# Shaping a nanobody against a Leptospira OmpA family protein

Our target is an OmpA family protein from Leptospira interrogans, or possibly just one domain of it. The site we care about pairs the edge of a β-strand, where a binder can form backbone hydrogen bonds, with a neighbouring helix that offers hydrophobic side chains. Every structure and every change in binding here is a computational prediction, not an experimental observation.

Here is the target: MFDHNSSELKQEAKLELKRIASVLKKYADREIRISGHTDNSGGEEYNRKLSRERALSVLKELRDEQGLEEKRMSYEGYGKSKPIADNSTIQGRQKNRRVDITIVME

And here is the starting nanobody: EVQLVESGGGLVQPGRSLTLSCAASGFGVEDYIMGWYRQAPGKQRELVAAIPLGLIVIADSVKGRFTISRDNAKNSIYLQMNSLRPEDTALYYCAAGQDVLNLNFDYWGQGTQVTVSS

The two are predicted to dock like this:
């Protein structure tokens, strides 16, 4: 979704977000949480800021290009604190450079 | 021949953690919506978490405590359960389906029991 040290969305990620937006519109009125993450490179404060910027980039794409209401969305950056893959490999670090989009169901 | 095999359940004290695993065969987990359901005695089966195509769906009752994840290389999904409470006691099922918009699941595992008690 993002290159190292970047908060700019790759083109393939924008295509994926368009597909995700159609699902999000099906679940109208549900809260959407956008959580940004980094790999383990760099310091905690830098990574927290970068991850928050990544989450904001996704929010803006969903709002501006896909027409989702901003009031449904919240965003937060978690830096490197929540890895989902092995940071010792190139593939693992790429997986950790991500944004998670969560719908909360009753 | 689609199969889903859950593991990782057990008896744990309140406040502790468990990780459930679901190994899939007969299809790729990246090609299906995958989810976890639970059923407590005398209650209806309820959705706990699901991964519809890169989204995360989480039940309000477990948000902040449970995390669903997918490992395509191991063809498996997981449920990390933290800060467990007695009300989380249930039979936990892995499920798979192709109906992304309605979250309909066609395949179910046998379930793994989680019991949270002192």
């Amino acid at each position: 979704m993002f290159d190292h040290n970047s908060s700019e969305l790759k083109q393939e990620a924008k295509l994926e977000l368009k597909r995700i937006a159609s699902v999000l519109k099906k679940y109208a009125d549900r809260e959407i949480r956008i959580s940004g993450h980094t790999d383990n490179s760099g310091g905690e404060e830098y990574n927290r800021k970068l991850s928050r910027e990544r989450a904001l980039s996704v929010l803006k794409e969903l709002r501006d290009e896909q027409g989702l209401e901003e009031k449904r969305m919240s965003y937060e950056g978690y830096g490197k604190s929540k890895p989902i893959a092995d940071n010792s490999t190139i593939q693992g670090r790429q997986k950790n450079r991500r944004v998670d989009i969560t719908i909360v169901m009753e | 021949e689609v199969q889903l095999v859950e593991s990782g359940g057990g008896l744990v004290q309140p406040g502790r953690s468990l990780t459930l695993s679901c190994a899939a065969s007969g299809f790729g987990v990246e090609d299906y919506i995958m989810g976890w359901y639970r059923q407590a005695p005398g209650k209806q089966r309820e959705l706990v978490a699901a991964i519809p195509l890169g989204l995360i769906v989480i039940a309000d009752s477990v948000k902040g405590r449970f995390t669903i994840s997918r490992d395509n290389a191991k063809n498996s999904i997981y449920l990390q359960m933290n800060s467990l409470r007695p009300e989380d006691t249930a039979l936990y099922y892995c499920a798979a389906g192709q109906d992304v918009l309605n979250l309909n699941f066609d395949y179910w595992g046998q379930g793994t029991q989680v019991t949270v008690s002192s």

We number sequentially along each chain, without an antibody numbering scheme. The binder's CDR2 lies along the target strand, and its I56, I58 and nearby framework residue D60 pair with the backbone of target I101, I103 and M105. Binder L55 sits between strand and helix, while CDR3 meets target V23, K26 and Y27. We compare each mutant with the current lead, beginning with this design.

## V100→M

Binder V100, in CDR3, only grazes V23 on the target helix. Replacing it with methionine is predicted to strengthen binding, and this mutant becomes the current lead. M100 rests against target I20 and V23, and binder L101 gains contact with target K26. The longer side chain probably reaches hydrophobic surface that valine falls short of.

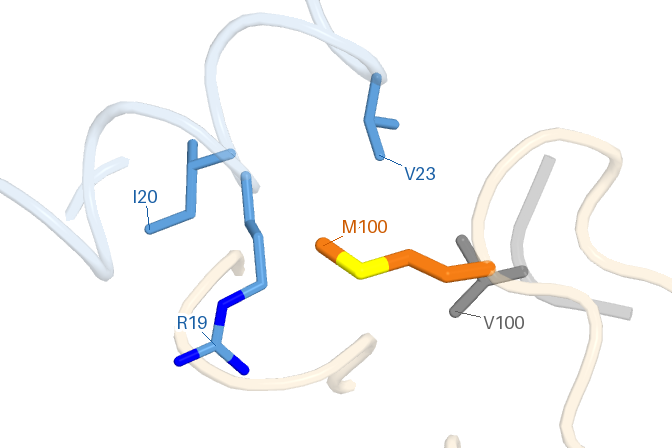
V100→M beside target R19, I20 and V23, with the old side chain gray, the new one orange and target residues blue. These views use one predicted model apiece and draw its polar contacts as dashes; the text goes by what most predictions agree on, which may be fewer bonds.

## G54→I

In CDR2, binder G54 brushes target E16 and I20. With isoleucine here, predicted binding weakens, so glycine stays. I54 does contact target M1, I20 and I101, but binder L55 loses target I103. The added bulk may gain its contacts by unsettling its neighbour.

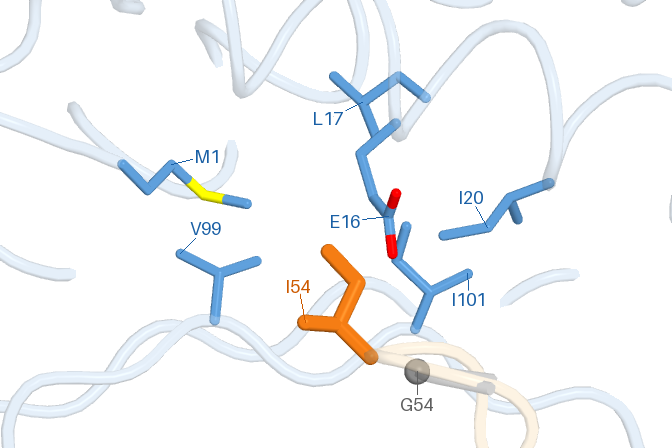
G54→I among target M1, E16, I20 and I101.

## I56→T

Binder I56 lies across D100 and T102 on the target strand. Threonine, shorter and more polar, is predicted to weaken binding sharply. The backbone hydrogen bonds and the T102 contact survive, but the D100 contact goes, and binder L101 loses target K26. It seems that backbone pairing needs support from the side chain here.

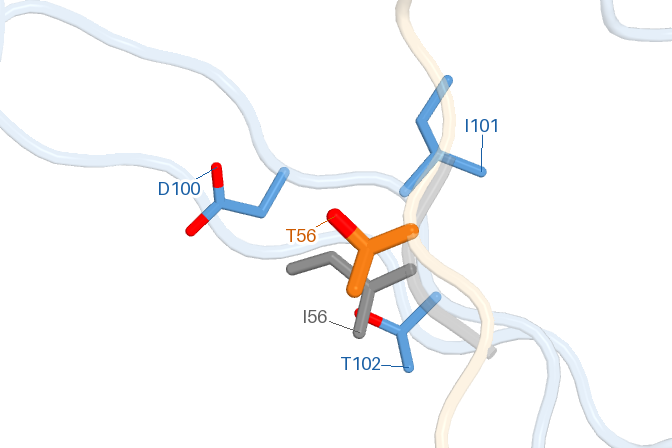
I56→T against target D100, I101 and T102.

## L103→Y

Back in CDR3, binder L103 leans on target Y27. Making it tyrosine gives far weaker predicted binding. This mutant has no reliable modelled pose, so we cannot read its contacts. A larger, rigid ring may simply fit poorly where leucine sits.

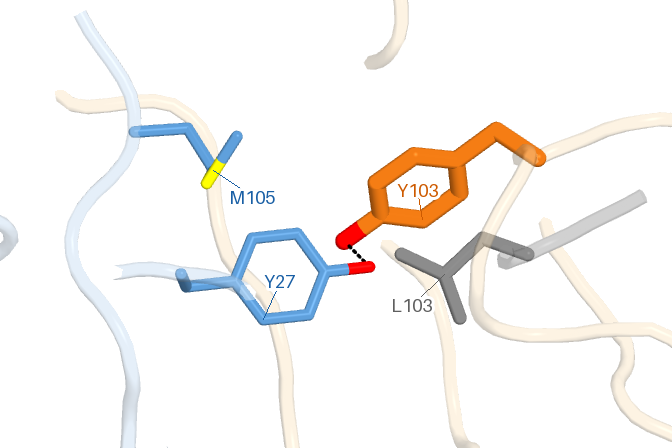
L103→Y near target Y27 and M105.

## I58→V

Binder I58 covers target T102 and V104, and valine trims it by one carbon. The replacement is predicted to weaken binding. V58 touches the same residues and keeps its backbone bonds to target I103 and M105, so the contacts do not explain the loss. Perhaps it fills the space less completely.

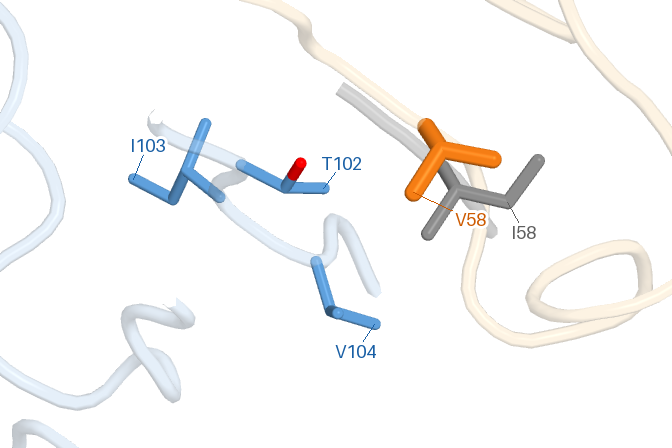
I58→V over target T102, I103 and V104.

## I58→L/L101→V

Now binder I58, over target T102 and V104, becomes leucine. At the same time, valine replaces binder L101, which touches target K26 and makes a backbone hydrogen bond to target Y27. Together they are predicted to weaken binding greatly. The pose is too uncertain to interpret, and although altered branching could spoil either fit, we cannot separate the replacements.

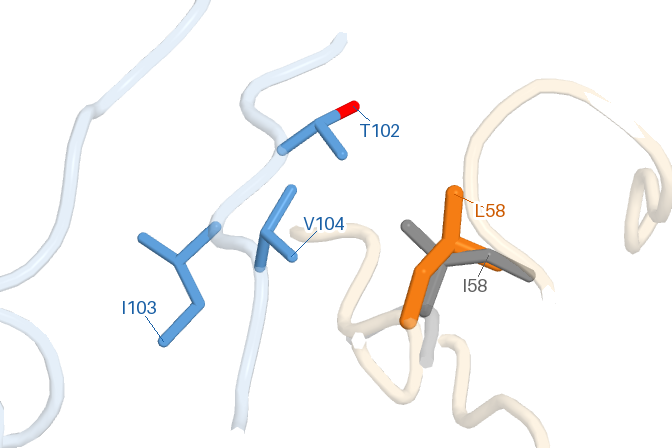
The I58→L replacement beside target T102, I103 and V104.

## L101→F

What about phenylalanine at binder L101, beside target K26 and Y27? Predicted binding falls, and we keep leucine. F101 contacts target S22, V23 and K26, with backbone hydrogen bonds to K26 and Y27. Nothing in that broader footprint explains the result, a reminder that touching more need not mean fitting better.

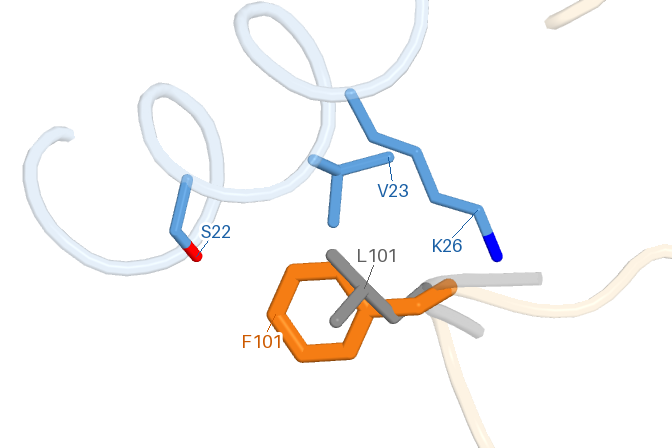
L101→F alongside target S22, V23 and K26.

## I56→R

We return to binder I56, over target D100 and T102, this time with arginine. It is predicted to weaken binding, though less severely than threonine. R56 keeps the backbone pairing and T102 contact and forms a salt bridge with D100, but it also approaches target R98. Repulsion between those positive charges may offset the bridge.

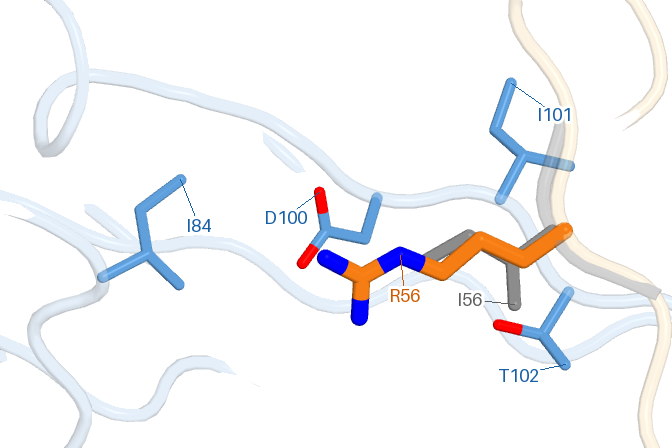
I56→R with target I84, D100, I101 and T102.

## L53→W/G54→S

Binder L53 and G54, both in CDR2, make only glancing contact with target E16 and I20. Changing them to tryptophan and serine is predicted to strengthen binding, and both join M100 in the current lead.

W53 lies against target E16, R19 and V23, while S54 hydrogen-bonds to E16 through backbone and side chain. Binder M100 loses its close contact with target V23. Better coverage of the helix, the new polar bonds or both could account for the gain.

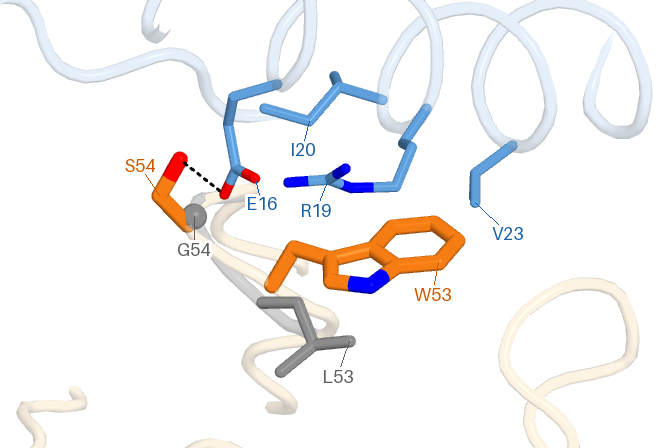
L53→W/G54→S facing target E16, R19, I20 and V23.

## N102→Y

Binder N102, in CDR3, both rests against target K26 and hydrogen-bonds to it. Tyrosine here brings a large drop in predicted binding. Y102 still touches K26, but the hydrogen bond is gone, and binder L55 loses target L24. The compact amide probably places an acceptor by the lysine in a way tyrosine cannot.

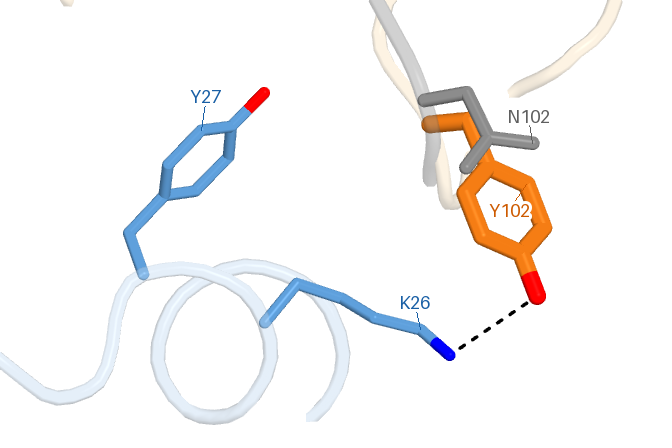
N102→Y next to target K26 and Y27.

## I56→V

Valine keeps binder I56 hydrophobic and branched while shortening the side chain that spans target D100 and T102. It is predicted to weaken binding severely. Like threonine, it preserves the backbone bonds and T102 contact but loses D100. Since arginine reaches D100 and suffers less, reach looks like an important requirement here.

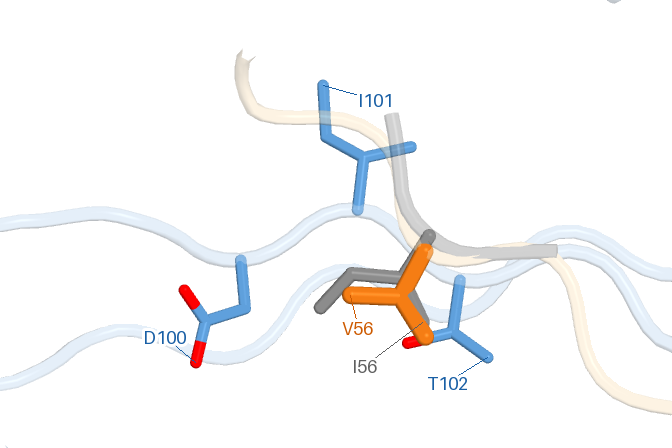
I56→V across from target D100, I101 and T102.

## M100→V/N104→R

In CDR3, binder M100, now only skimming target V23, returns to valine, and binder N104, with no lasting target contact, becomes arginine. The pair is predicted to strengthen binding and passes into the current lead.

V100 also just skims V23, and R104 finds no stable partner. Elsewhere, binder framework residue K63 regains a salt bridge with target E31 that is present in the starting design. The benefit may be indirect, and we cannot assign it to either replacement.

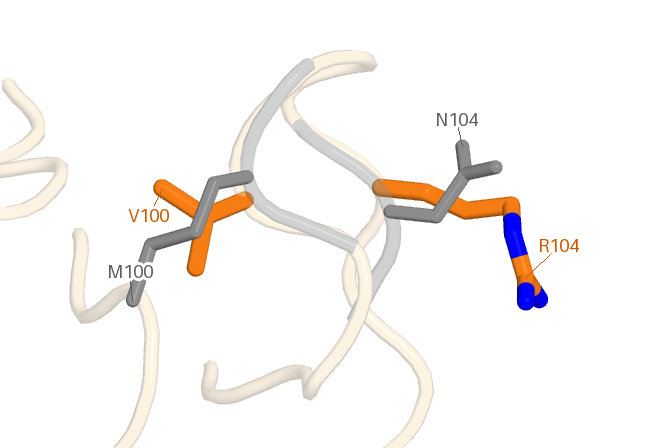
M100→V/N104→R, with no target residue close enough to draw.

## L55→K

Binder L55 nestles among target I20, V23, L24, I101 and I103, where helix meets strand. Put lysine there, and modelled binding becomes far weaker. No dependable pose emerges, but the likely problem is the cost of burying a charge among hydrophobic side chains.

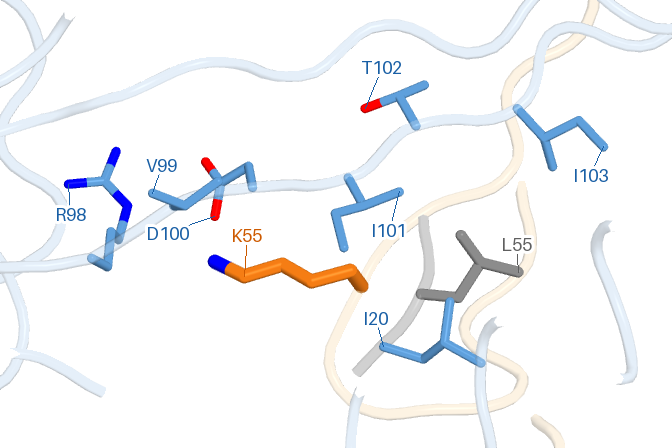
L55→K laid onto the earlier design's pose, near target I20, I101 and I103.

## L55→F

Phenylalanine offers that same hydrophobic cluster a larger, nonpolar substitute for binder L55. It is predicted to weaken binding greatly. F55 retains target I20, V23, I101 and I103 but loses L24. Binder S54 loses its backbone bond to target E16, while binder L101 trades contact with target S22 for a backbone bond to Y27. This pocket appears to select for shape as well as hydrophobicity.

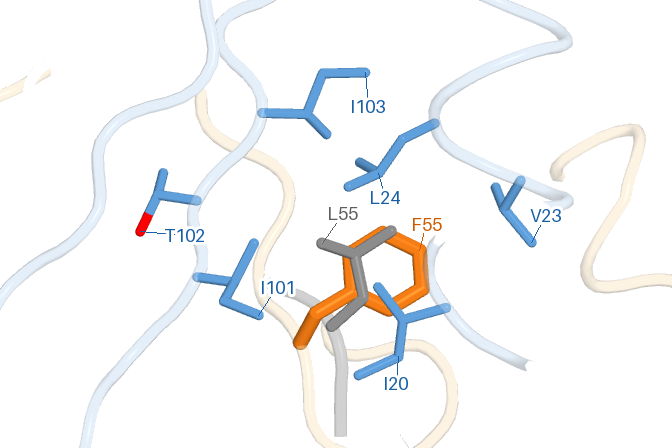
L55→F among target I20, V23, L24, I101 and I103.

## I33→L/Q98→R

Neither binder I33 in CDR1 nor binder Q98 in CDR3 consistently touches the target. With leucine and arginine in their places, predicted binding is essentially unchanged, and the current lead stands. The new residues make no steady contact either, which probably explains the indifference.

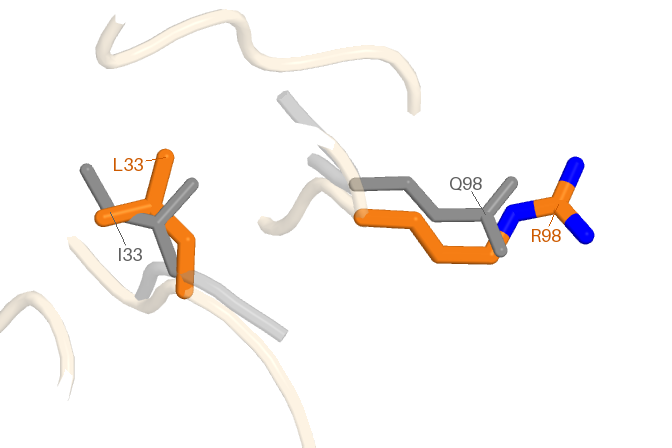
I33→L/Q98→R, with no target residue within drawing distance.

## I58→W/A59→F

Here two aromatics enter CDR2, at binder I58, over target T102 and V104, and binder A59, which brushes target M105. The combination is predicted to weaken binding drastically. We get no trustworthy pose. Crowding along the paired strands is plausible, but either ring could be responsible.

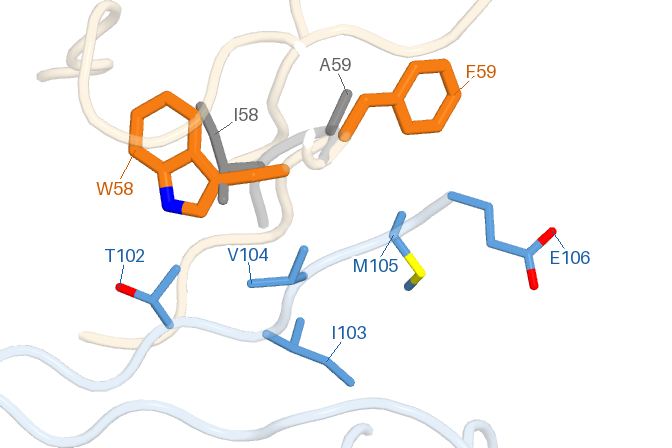
I58→W/A59→F laid onto the earlier design's pose, along target T102 through E106.

## L103→F

At binder L103, against target Y27, we now try a ring without tyrosine's hydroxyl. Predicted binding weakens, though less than with tyrosine. F103 keeps Y27 and adds target V23. Binder W53 gains target I20, and binder L101 gains backbone bonds to target K26 and Y27.

However, binder L55 loses target L24 and I103, and binder I58 loses target T102. Accommodating a ring here may compromise the seating of CDR2.

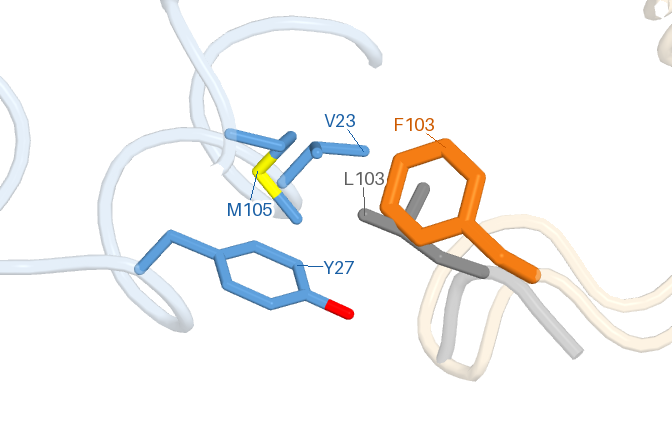
L103→F near target V23, Y27 and M105.

## P52→K

Binder P52 sits in CDR2 without a steady target contact. Lysine is predicted to strengthen binding, so we carry it forward. K52 has no steady partner either, but its neighbours rearrange. Binder W53 gains target E16 and I20 while losing V23, binder S54 pairs with the backbone of target I101, and binder L55 loses target L24 and I101. Removing proline's constraint may let the loop extend its strand pairing.

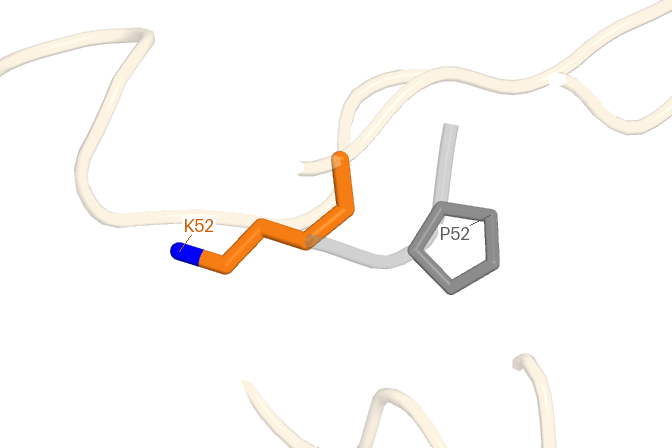
P52→K, with no target residue near enough to show.

## W53→N

Binder W53 now covers target E16, R19 and I20. Swapping it for the small, polar asparagine leaves predicted binding about the same, and the current lead keeps tryptophan. N53 merely grazes E16, so the contacts do not explain this tolerance. Apparently the large ring is dispensable in this version of the loop.

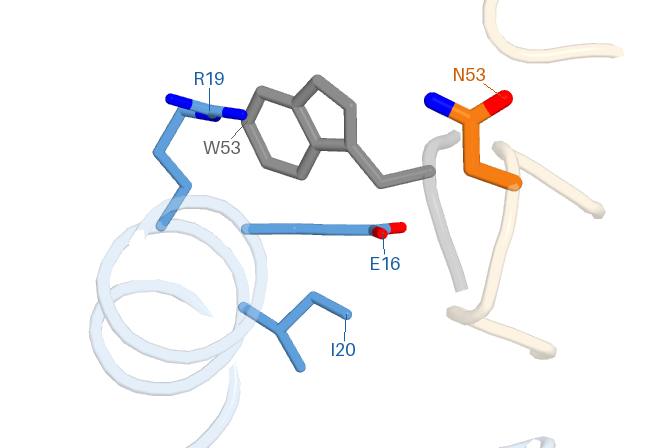
W53→N beside target E16, R19 and I20.

## The resulting design

The best design overall carries P52→K/L53→W/G54→S/N104→R, with binder position 100 back at valine. It is predicted to bind far more strongly than the start, and its interface is modelled with confidence.

Here is its sequence: EVQLVESGGGLVQPGRSLTLSCAASGFGVEDYIMGWYRQAPGKQRELVAAIKWSLIVIADSVKGRFTISRDNAKNSIYLQMNSLRPEDTALYYCAAGQDVLNLRFDYWGQGTQVTVSS

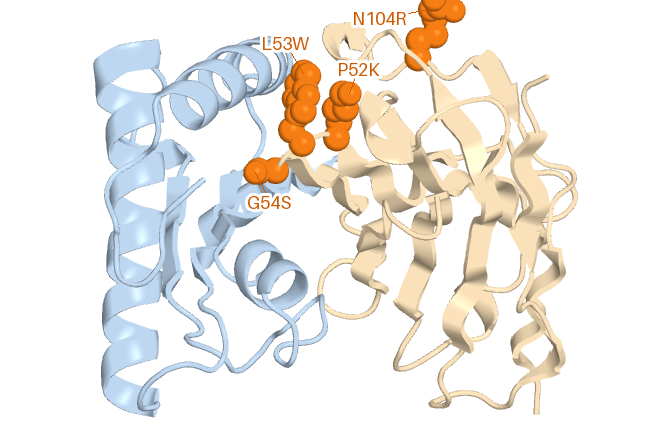
The whole final complex, with the target pale blue, the binder pale orange and side chains that differ from the start as orange spheres.

## What this target wants from a binder

The predictions favor a CDR2 that pairs with the target strand, with binder S54, I56, I58 and framework D60 bonding to the backbone of target I101, I103 and M105. They favor isoleucine at binder 56, long enough to reach target D100, and at binder 58, over target T102 and V104. Binder 55 does best as leucine against target I20 and V23.

Around that core, the favored design places a small, polar S54 by target E16 and framework K63 by target E31. Lysine is preferred to proline at binder 52, while 53 accepts tryptophan or asparagine. In CDR3, the predictions favor L101 against target S22 and K26, N102 hydrogen-bonding to K26, and L103 against target Y27.

As for what to avoid in the binder, they argue against lysine or phenylalanine at 55, shorter side chains at 56 or 58, arginine at 56, isoleucine at 54, and aromatic rings at 101 through 103. The core appears to need a close fit, and the predicted gains come from adjusting the residues around it.